# Side-chain swaps at a nanobody interface with a DUF433 protein

The target was a bacterial DUF433 domain-containing protein.

Target sequence: MTTTIDIGTLIVKTPDTCGGRPRIANRRLSVQQIAVLYTREKLSPEEIKEEYDGLTLAEVHAALAYYYANTEQIETYLAQEKAEYDRAVAEYRKNQQL

Starting nanobody: EVQLVESGGGLVKPGGSLRLSCAASGFSIDYLTLAWFRQAPGKEREFVSAINRYGRTRYADSVKGRFTISRDNAKNSLYLQMNSLRAEDTAVYYCAAKWGNSDDVDESYFEVWGQGTLVTVSS

Folding the sequences together gives this model.
Amino acid sequence: MTTTIDIGTLIVKTPDTCGGRPRIANRRLSVQQIAVLYTREKLSPEEIKEEYDGLTLAEVHAALAYYYANTEQIETYLAQEKAEYDRAVAEYRKNQQL
Amino acid sequence: EVQLVESGGGLVKPGGSLRLSCAASGFSIDYLTLAWFRQAPGKEREFVSAINRYGRTRYADSVKGRFTISRDNAKNSLYLQMNSLRAEDTAVYYCAAKWGNSDDVDESYFEVWGQGTLVTVSS
């Protein structure tokens, strides 16, 4: 039996997974993480695929396409997460001084 | 309040098992590398195990095959299953967190630390 994959189904958003953010279907791997590996850590799509058992190149490229189609949104998520973590570290360090 | 809180330590006989837990509050562990370190009396703190945000694990040679690290992001928690415990495993165990996926497990890269839980392995 031969089936055609609708590539639009490879990326999903669900409220209870990855904070409702875009992710690979049936995995806890978000578009933004794949974007970080590609844009900042400079891994090739093949290297990204090799980091996760069962991940396909189709899924990696779908995530990258989603990222480039929605760059401002994804980058805002990343900035918010880093800012939140940095505030947590600052609060933690302040509490250690008391 | 931002903190990591370890639990599950105690007294156990050689060959026994314990499961340590580490609960994060005030921040999410979703995008962090998490690790266990331990410090025996009179010794420097040493690396035990780490797990990155995607589930890849690392272990110190002294604990490979006996300890299993895991994380549960939905519960904002880190765990260490310790089997086949030995007297040399006696230590205060700390959980710690750092940003990102870096493979470097040197303790200087970890930014948030728990207060520790004591594990004593004795007859």

All structures and binding outcomes described here were computed, and none was measured experimentally.

## The base of CDR3 and the CDR1 and CDR2 contacts

The first step, A97Y (numbered sequentially along the chain), was expected to hurt binding, so the starting design remained the baseline. Binder Ala97, at the base of CDR3, only grazed target Tyr85, and tyrosine did no more. The contacts did not explain the loss, although a large ring may have been hard to accommodate at the foot of the loop.

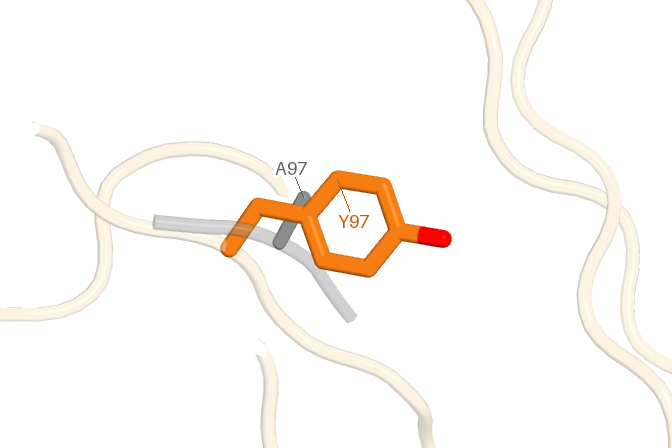
The A97Y swap, with the old side chain in gray and the new one in orange; target residues, blue in close-ups, are too distant to appear here. Here and below, any dashes link polar atoms that lie close in one sampled model; only those that persist from model to model count as bonds in the text.

Y31F left predicted binding about the same and was not kept. In CDR1, Tyr31 had rested against target Glu81 and formed a hydrogen bond with it. Phenylalanine, lacking the hydroxyl, gave up that bond but stayed against Glu81 and also reached target Gln32 and Gln33. The wider packing may have offset the lost polar contact.

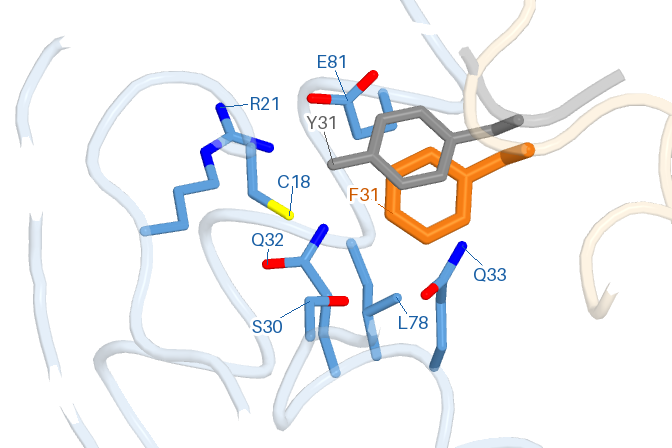
Y31F beside target Cys18, Arg21, Ser30, Gln32, Gln33, Leu78 and Glu81.

With Y31F+R53I+G55K+N101E, the nanobody was more likely to bind, by the model, and all four swaps entered the baseline. Binder Phe31 now lay among target Gln32, Gln33, Val36, Leu78 and Glu81. In CDR2, Arg53 had lacked a stable partner, whereas Ile53 met target Leu37, and the neighboring binder Tyr54 gained contact with target Leu43. Binder Lys55, like the glycine before it, made no lasting contact. In CDR3, Asn101 had brushed target Leu37 and Glu41, and Glu101 was similarly marginal near Arg40 and Glu41. Better coverage of the target's nonpolar side chains was a plausible source of the gain, but no single swap could be credited.

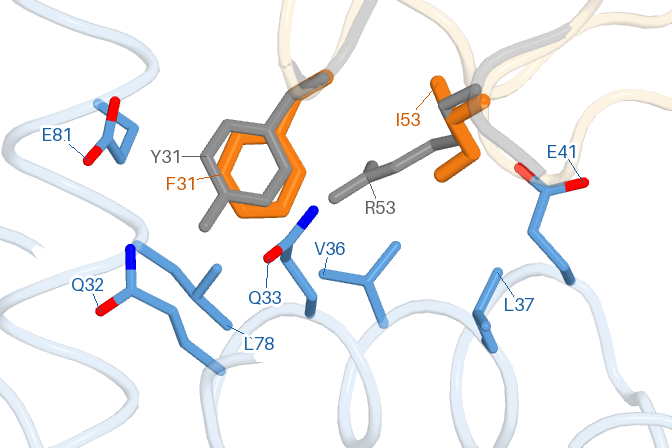
Y31F and R53I with target Gln32, Gln33, Val36, Leu37, Glu41, Leu78 and Glu81, the old binder overlaid on the new pose.

Y54P was expected to help and was carried forward. Binder Tyr54 had spread across target Leu37, Glu41, Leu43 and Glu51, while the much smaller proline touched only Tyr52, in a target loop. Its neighbors, however, became more engaged: binder Ile53 and Lys55 both reached target Glu51, and Lys55 formed a salt bridge with target Asp53. Removing the aromatic ring, restricting the backbone with proline, or both, probably let CDR2 settle against this acidic stretch. A residue can thus lose contacts of its own while its loop fits better.

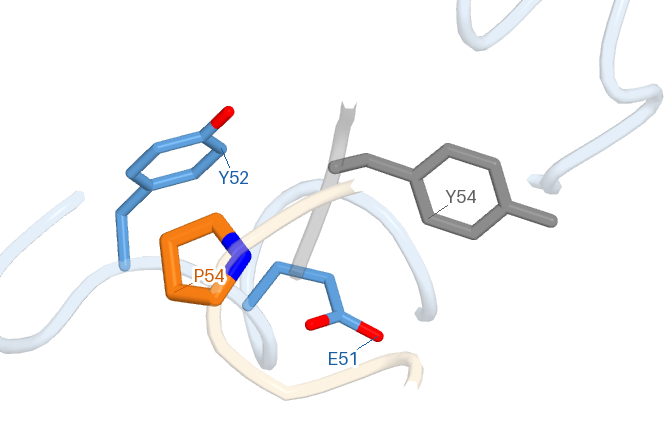
Y54P near target Glu51 and Tyr52, with the old binder superposed on the new pose.

## The surface around target Glu81

By the model, F31I made the nanobody less likely to bind, and Phe31 was retained. Isoleucine kept the contact with target Glu81 but lost those with Gln32, Gln33, Val36 and Leu78. Hydrophobicity alone therefore seemed insufficient. A shorter, branched side chain probably could not span these helical residues as a flat aromatic ring could.

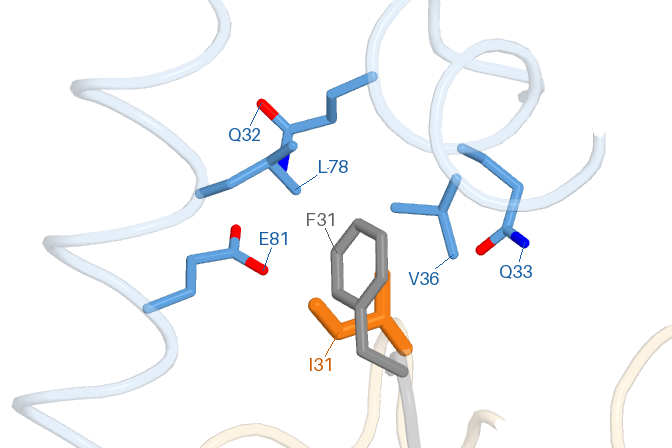
F31I among target Gln32, Gln33, Val36, Leu78 and Glu81.

The W99R swap made little difference to predicted binding, and the baseline stood. In CDR3, Trp99 lay along target Glu81, Lys82 and Tyr85. Arginine held on to Lys82 and Tyr85 but lost Glu81, forming no salt bridge despite their opposite charges. Its long chain and flat guanidinium group may have replaced enough of the indole surface to compensate.

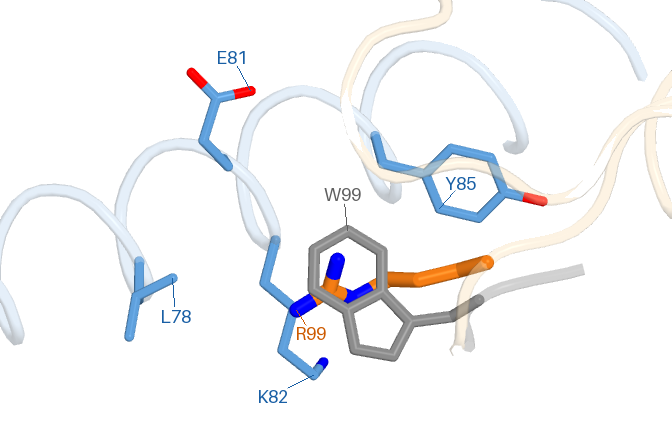
W99R with target Leu78, Glu81, Lys82 and Tyr85.

At the same position, W99F was expected neither to help nor to hurt, and it was not adopted. Phenylalanine covered target Glu81, Lys82 and Tyr85, as tryptophan had. Together with the arginine result, this suggested that the site accepted various large side chains and had no particular need for the indole.

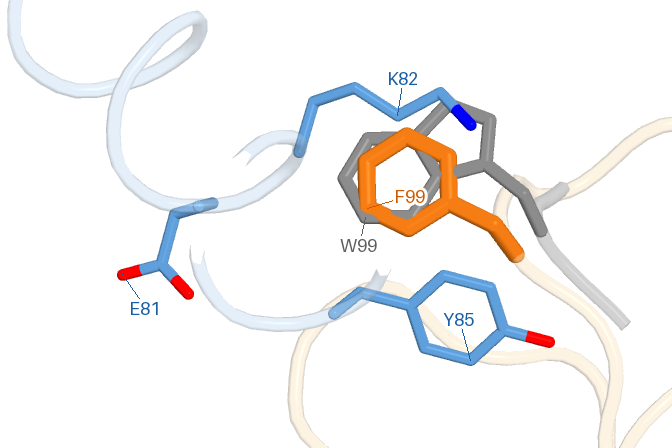
W99F against target Glu81, Lys82 and Tyr85.

## CDR2 and the helix bearing target Tyr85

F31Y+K55G+R56L+W99F was expected to hurt binding severely and was discarded. The nanobody shifted on the target. Binder Tyr31 kept only target Glu81 from the patch that phenylalanine had covered. Binder Gly55 lost everything lysine had provided: a hydrogen bond to the backbone of target Glu50, packing and a backbone hydrogen bond with Glu51, and the salt bridge to Asp53. Binder Leu56 lay on target Glu51 and Tyr52, whereas Arg56 had touched Leu43, and binder Phe99 preserved the contacts of tryptophan.

Elsewhere, binder Ile53 left target Leu37 and Glu51, and binder Asp103 came close to the like charge of Glu51. New contacts from binder Glu1 to target Asn95 and from binder Pro54 to target Leu29 evidently did not compensate. Since W99F had been neutral alone, the other swaps were likelier causes, though their shares could not be separated.

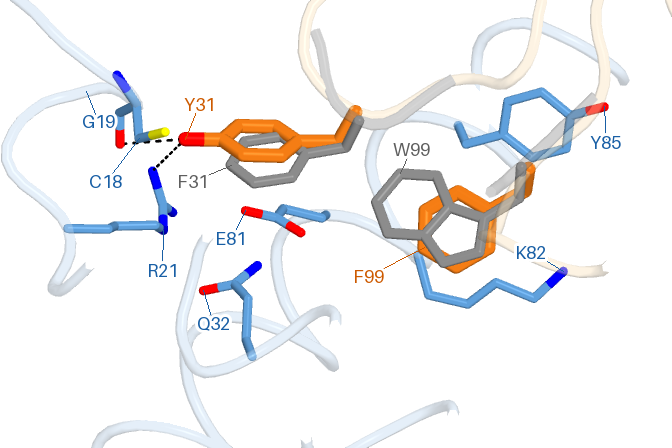
F31Y and W99F with target Cys18, Gly19, Arg21, Gln32, Glu81, Lys82 and Tyr85, the old binder overlaid on the new pose.

K55G alone made binding less likely in the model, so lysine stayed. Glycine merely skimmed target Glu51, the bonds to Glu50, Glu51 and Asp53 disappeared, and binder Ile53 again came away from target Leu37 and Glu51. A long, positive side chain suits this acidic cluster, and the flexibility of glycine may also have loosened the surrounding loop.

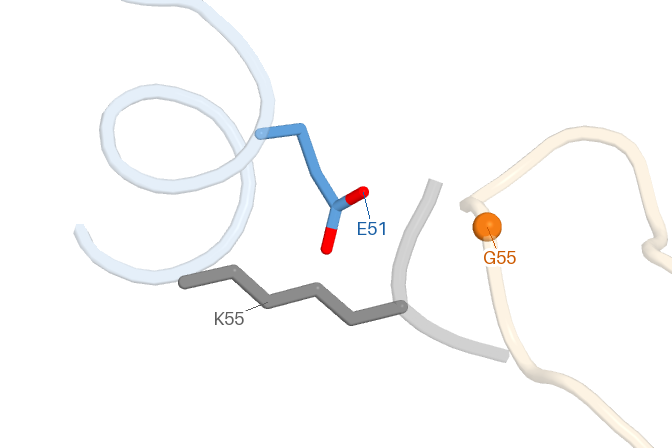
K55G near target Glu51, with the old binder superposed on the new pose.

Predicted binding was essentially unchanged by F27I, which was not kept. In CDR1, Phe27 had rested on target Ala88. Isoleucine touched both Ala88 and Tyr85, and binder Trp99 gained a backbone hydrogen bond to target Tyr85. The additions brought no clear benefit, suggesting that either hydrophobic side chain covered this part of the helix adequately.

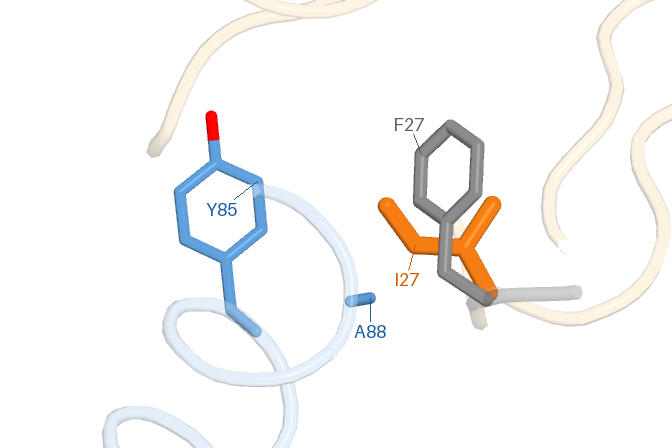
F27I beside target Tyr85 and Ala88.

After P54Y+K55G+Y109E+E111H, the nanobody was far less likely to bind, by the model, and the baseline was left as it was. Binder Tyr54 lay on target Leu37 and Glu51 instead of proline's partner, Tyr52. Binder Gly55 lost the lysine's bonds, and Ile53 parted from target Glu51. In CDR3, neither Tyr109 nor Glu109 engaged the target consistently. Binder Glu111 had packed against target Tyr85 and Val89, with a hydrogen bond to Tyr85 and a salt bridge to Arg93. Histidine retained only Val89 and a hydrogen bond to Arg93, while binder Val112 also reached target Val89. Each CDR2 reversion was unfavorable in a single-swap comparison, so the pair probably explained much of the loss, though the CDR3 swaps may have added to it.

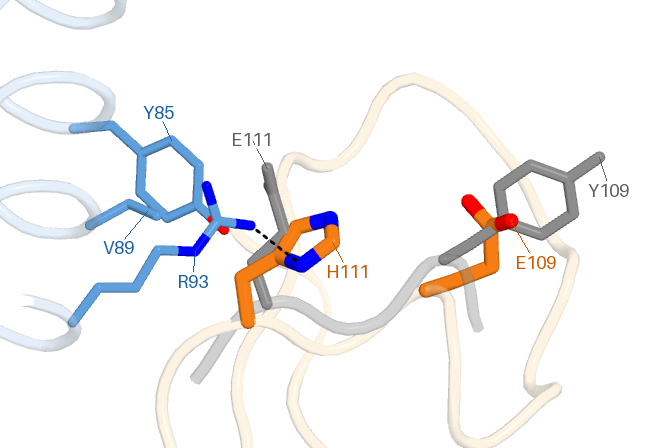
E111H and Y109E with target Tyr85, Val89 and Arg93.

L32G was neutral in the model and was not carried forward. Glycine removed the contact between Leu32 of CDR1 and target Tyr85, and binder Glu111 lost its salt bridge to target Arg93. Meanwhile, Tyr85 gained packing from binder Phe27 and a backbone hydrogen bond from binder Trp99. With several binder residues around this tyrosine, the others apparently made up for the missing leucine.

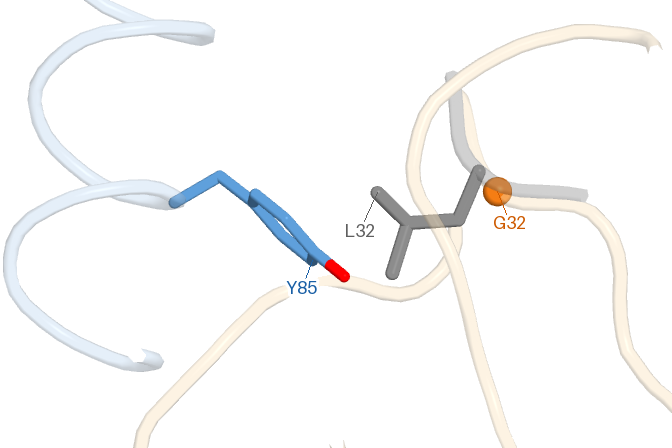
L32G next to target Tyr85.

The combination G26A+F31G+K55S+G100S was expected to hurt and was set aside. Binder Ala26 lost glycine's faint contact with target Ala88, and binder Gly31 vacated the whole patch occupied by phenylalanine. Binder Ser55 still touched target Glu51 and hydrogen-bonded to its backbone and side chain, but lost the links to Glu50 and Asp53. Binder position 100 stayed peripheral, with serine brushing target Val36 as well as Glu41. Binder Asn52 gained a hydrogen bond to target Glu41, while binder Pro54 left target Tyr52. Loss of the ring and the positive charge was the likeliest explanation, although this step isolated neither.

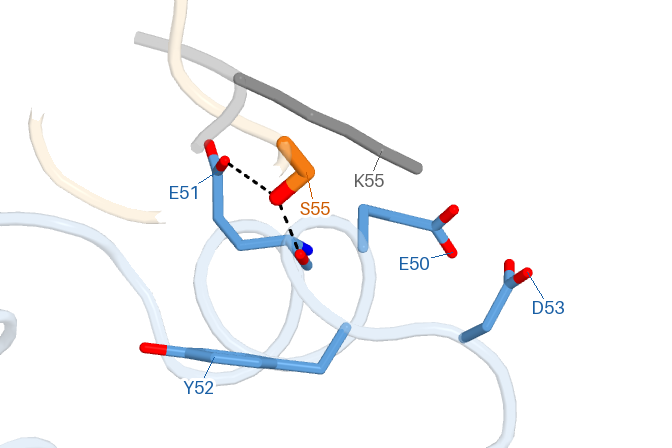
K55S with target Glu50, Glu51, Tyr52 and Asp53.

E111Q had no appreciable effect on predicted binding, and glutamate was retained. Glutamine preserved the hydrogen bond to target Tyr85 and the packing against Tyr85 and Val89, but its neutral amide could not form the salt bridge with target Arg93. That ion pair thus appeared dispensable, as is common where water competes for surface charges.

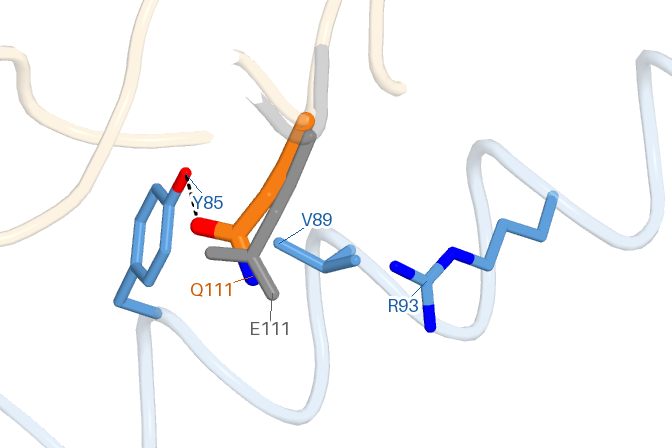
E111Q beside target Tyr85, Val89 and Arg93.

## The patch around target Leu37 and Glu41

The model rated the P54F variant less likely to bind, so proline remained. Phenylalanine exchanged the contact with target Tyr52 for Leu37, Glu41 and Glu51, much as tyrosine had lain. Binder Arg56 gained a salt bridge to target Glu51, but binder Ile53 lost target Leu37 and Glu51, and framework Val2 lost target Tyr92. Both aromatic residues fared worse than proline here, pointing to ring bulk or backbone shape rather than the tyrosine hydroxyl.

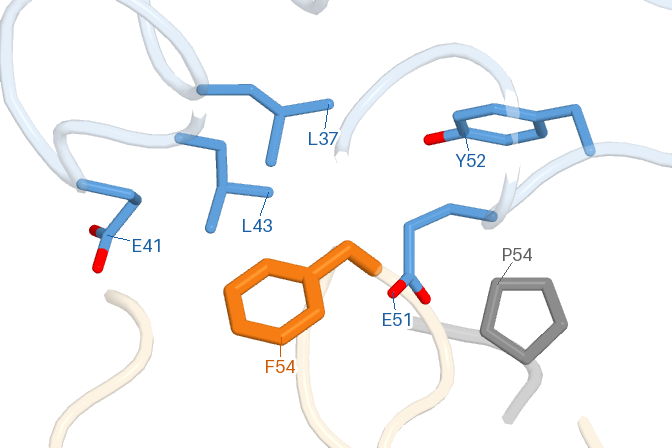
P54F with target Leu37, Glu41, Leu43, Glu51 and Tyr52, the old binder overlaid on the new pose.

E101Y was expected to help, and it joined the baseline. Glu101 in CDR3 had held no stable contact, whereas tyrosine lay across target Val36, Leu37 and Glu41 and hydrogen-bonded to Gln33. Binder Phe27 also gained target Tyr85, while the salt bridge from binder Glu111 to target Arg93 was lost. The ring probably helped by covering nonpolar helix surface while its hydroxyl found a polar partner. Removing a negative charge near target Glu41 may also have contributed.

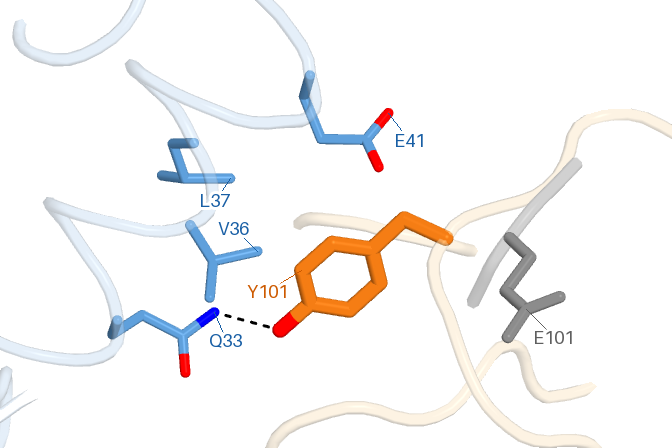
E101Y among target Gln33, Val36, Leu37 and Glu41, with the old binder superposed on the new pose.

## The interface as a whole

The best design carried Y31F+R53I+Y54P+G55K+N101Y relative to the start. By the model, it was far more likely to bind than the starting nanobody, and its interface was predicted with confidence.

Final nanobody: EVQLVESGGGLVKPGGSLRLSCAASGFSIDFLTLAWFRQAPGKEREFVSAINIPKRTRYADSVKGRFTISRDNAKNSLYLQMNSLRAEDTAVYYCAAKWGYSDDVDESYFEVWGQGTLVTVSS

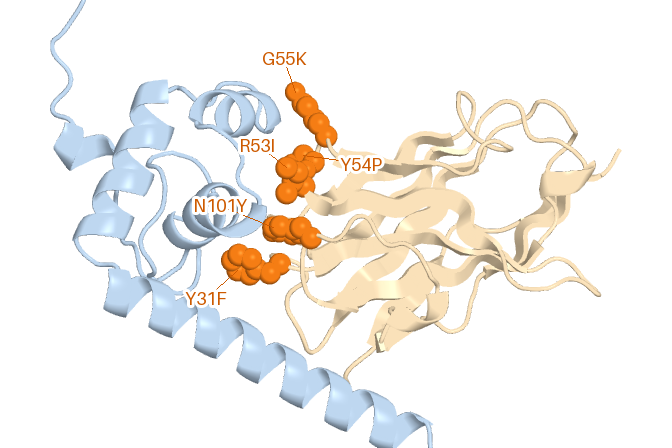
The final complex, with the target in pale blue, the binder in pale orange and side chains that differ from the start as orange spheres.

The predictions favored a binder that covered the nonpolar surface at target Val36, Leu37 and Leu78, using phenylalanine at position 31 and tyrosine at 101, accompanied by Ile53, which was never tested alone. In CDR2, they favored a compact proline at 54 followed by a long, positive lysine facing target Glu50, Glu51 and Asp53. The final model also had salt bridges from binder Asp30 to target Arg28 and from binder Arg56 to target Glu41, whose value was not isolated.

The target's helical face from Glu81 to Tyr92 was more permissive. It accepted either hydrophobic residue tried at binder position 27, glycine at 32, several large side chains at 99, and glutamate or glutamine at 111, while binder Val2, Val112 and Trp113 met target Tyr92 and were never varied. The predictions argued against smaller side chains at binder position 31, aromatic rings at 54, glycine at 55 and tyrosine at 97, and most strongly against combinations that removed Lys55 while also changing a CDR2 neighbor.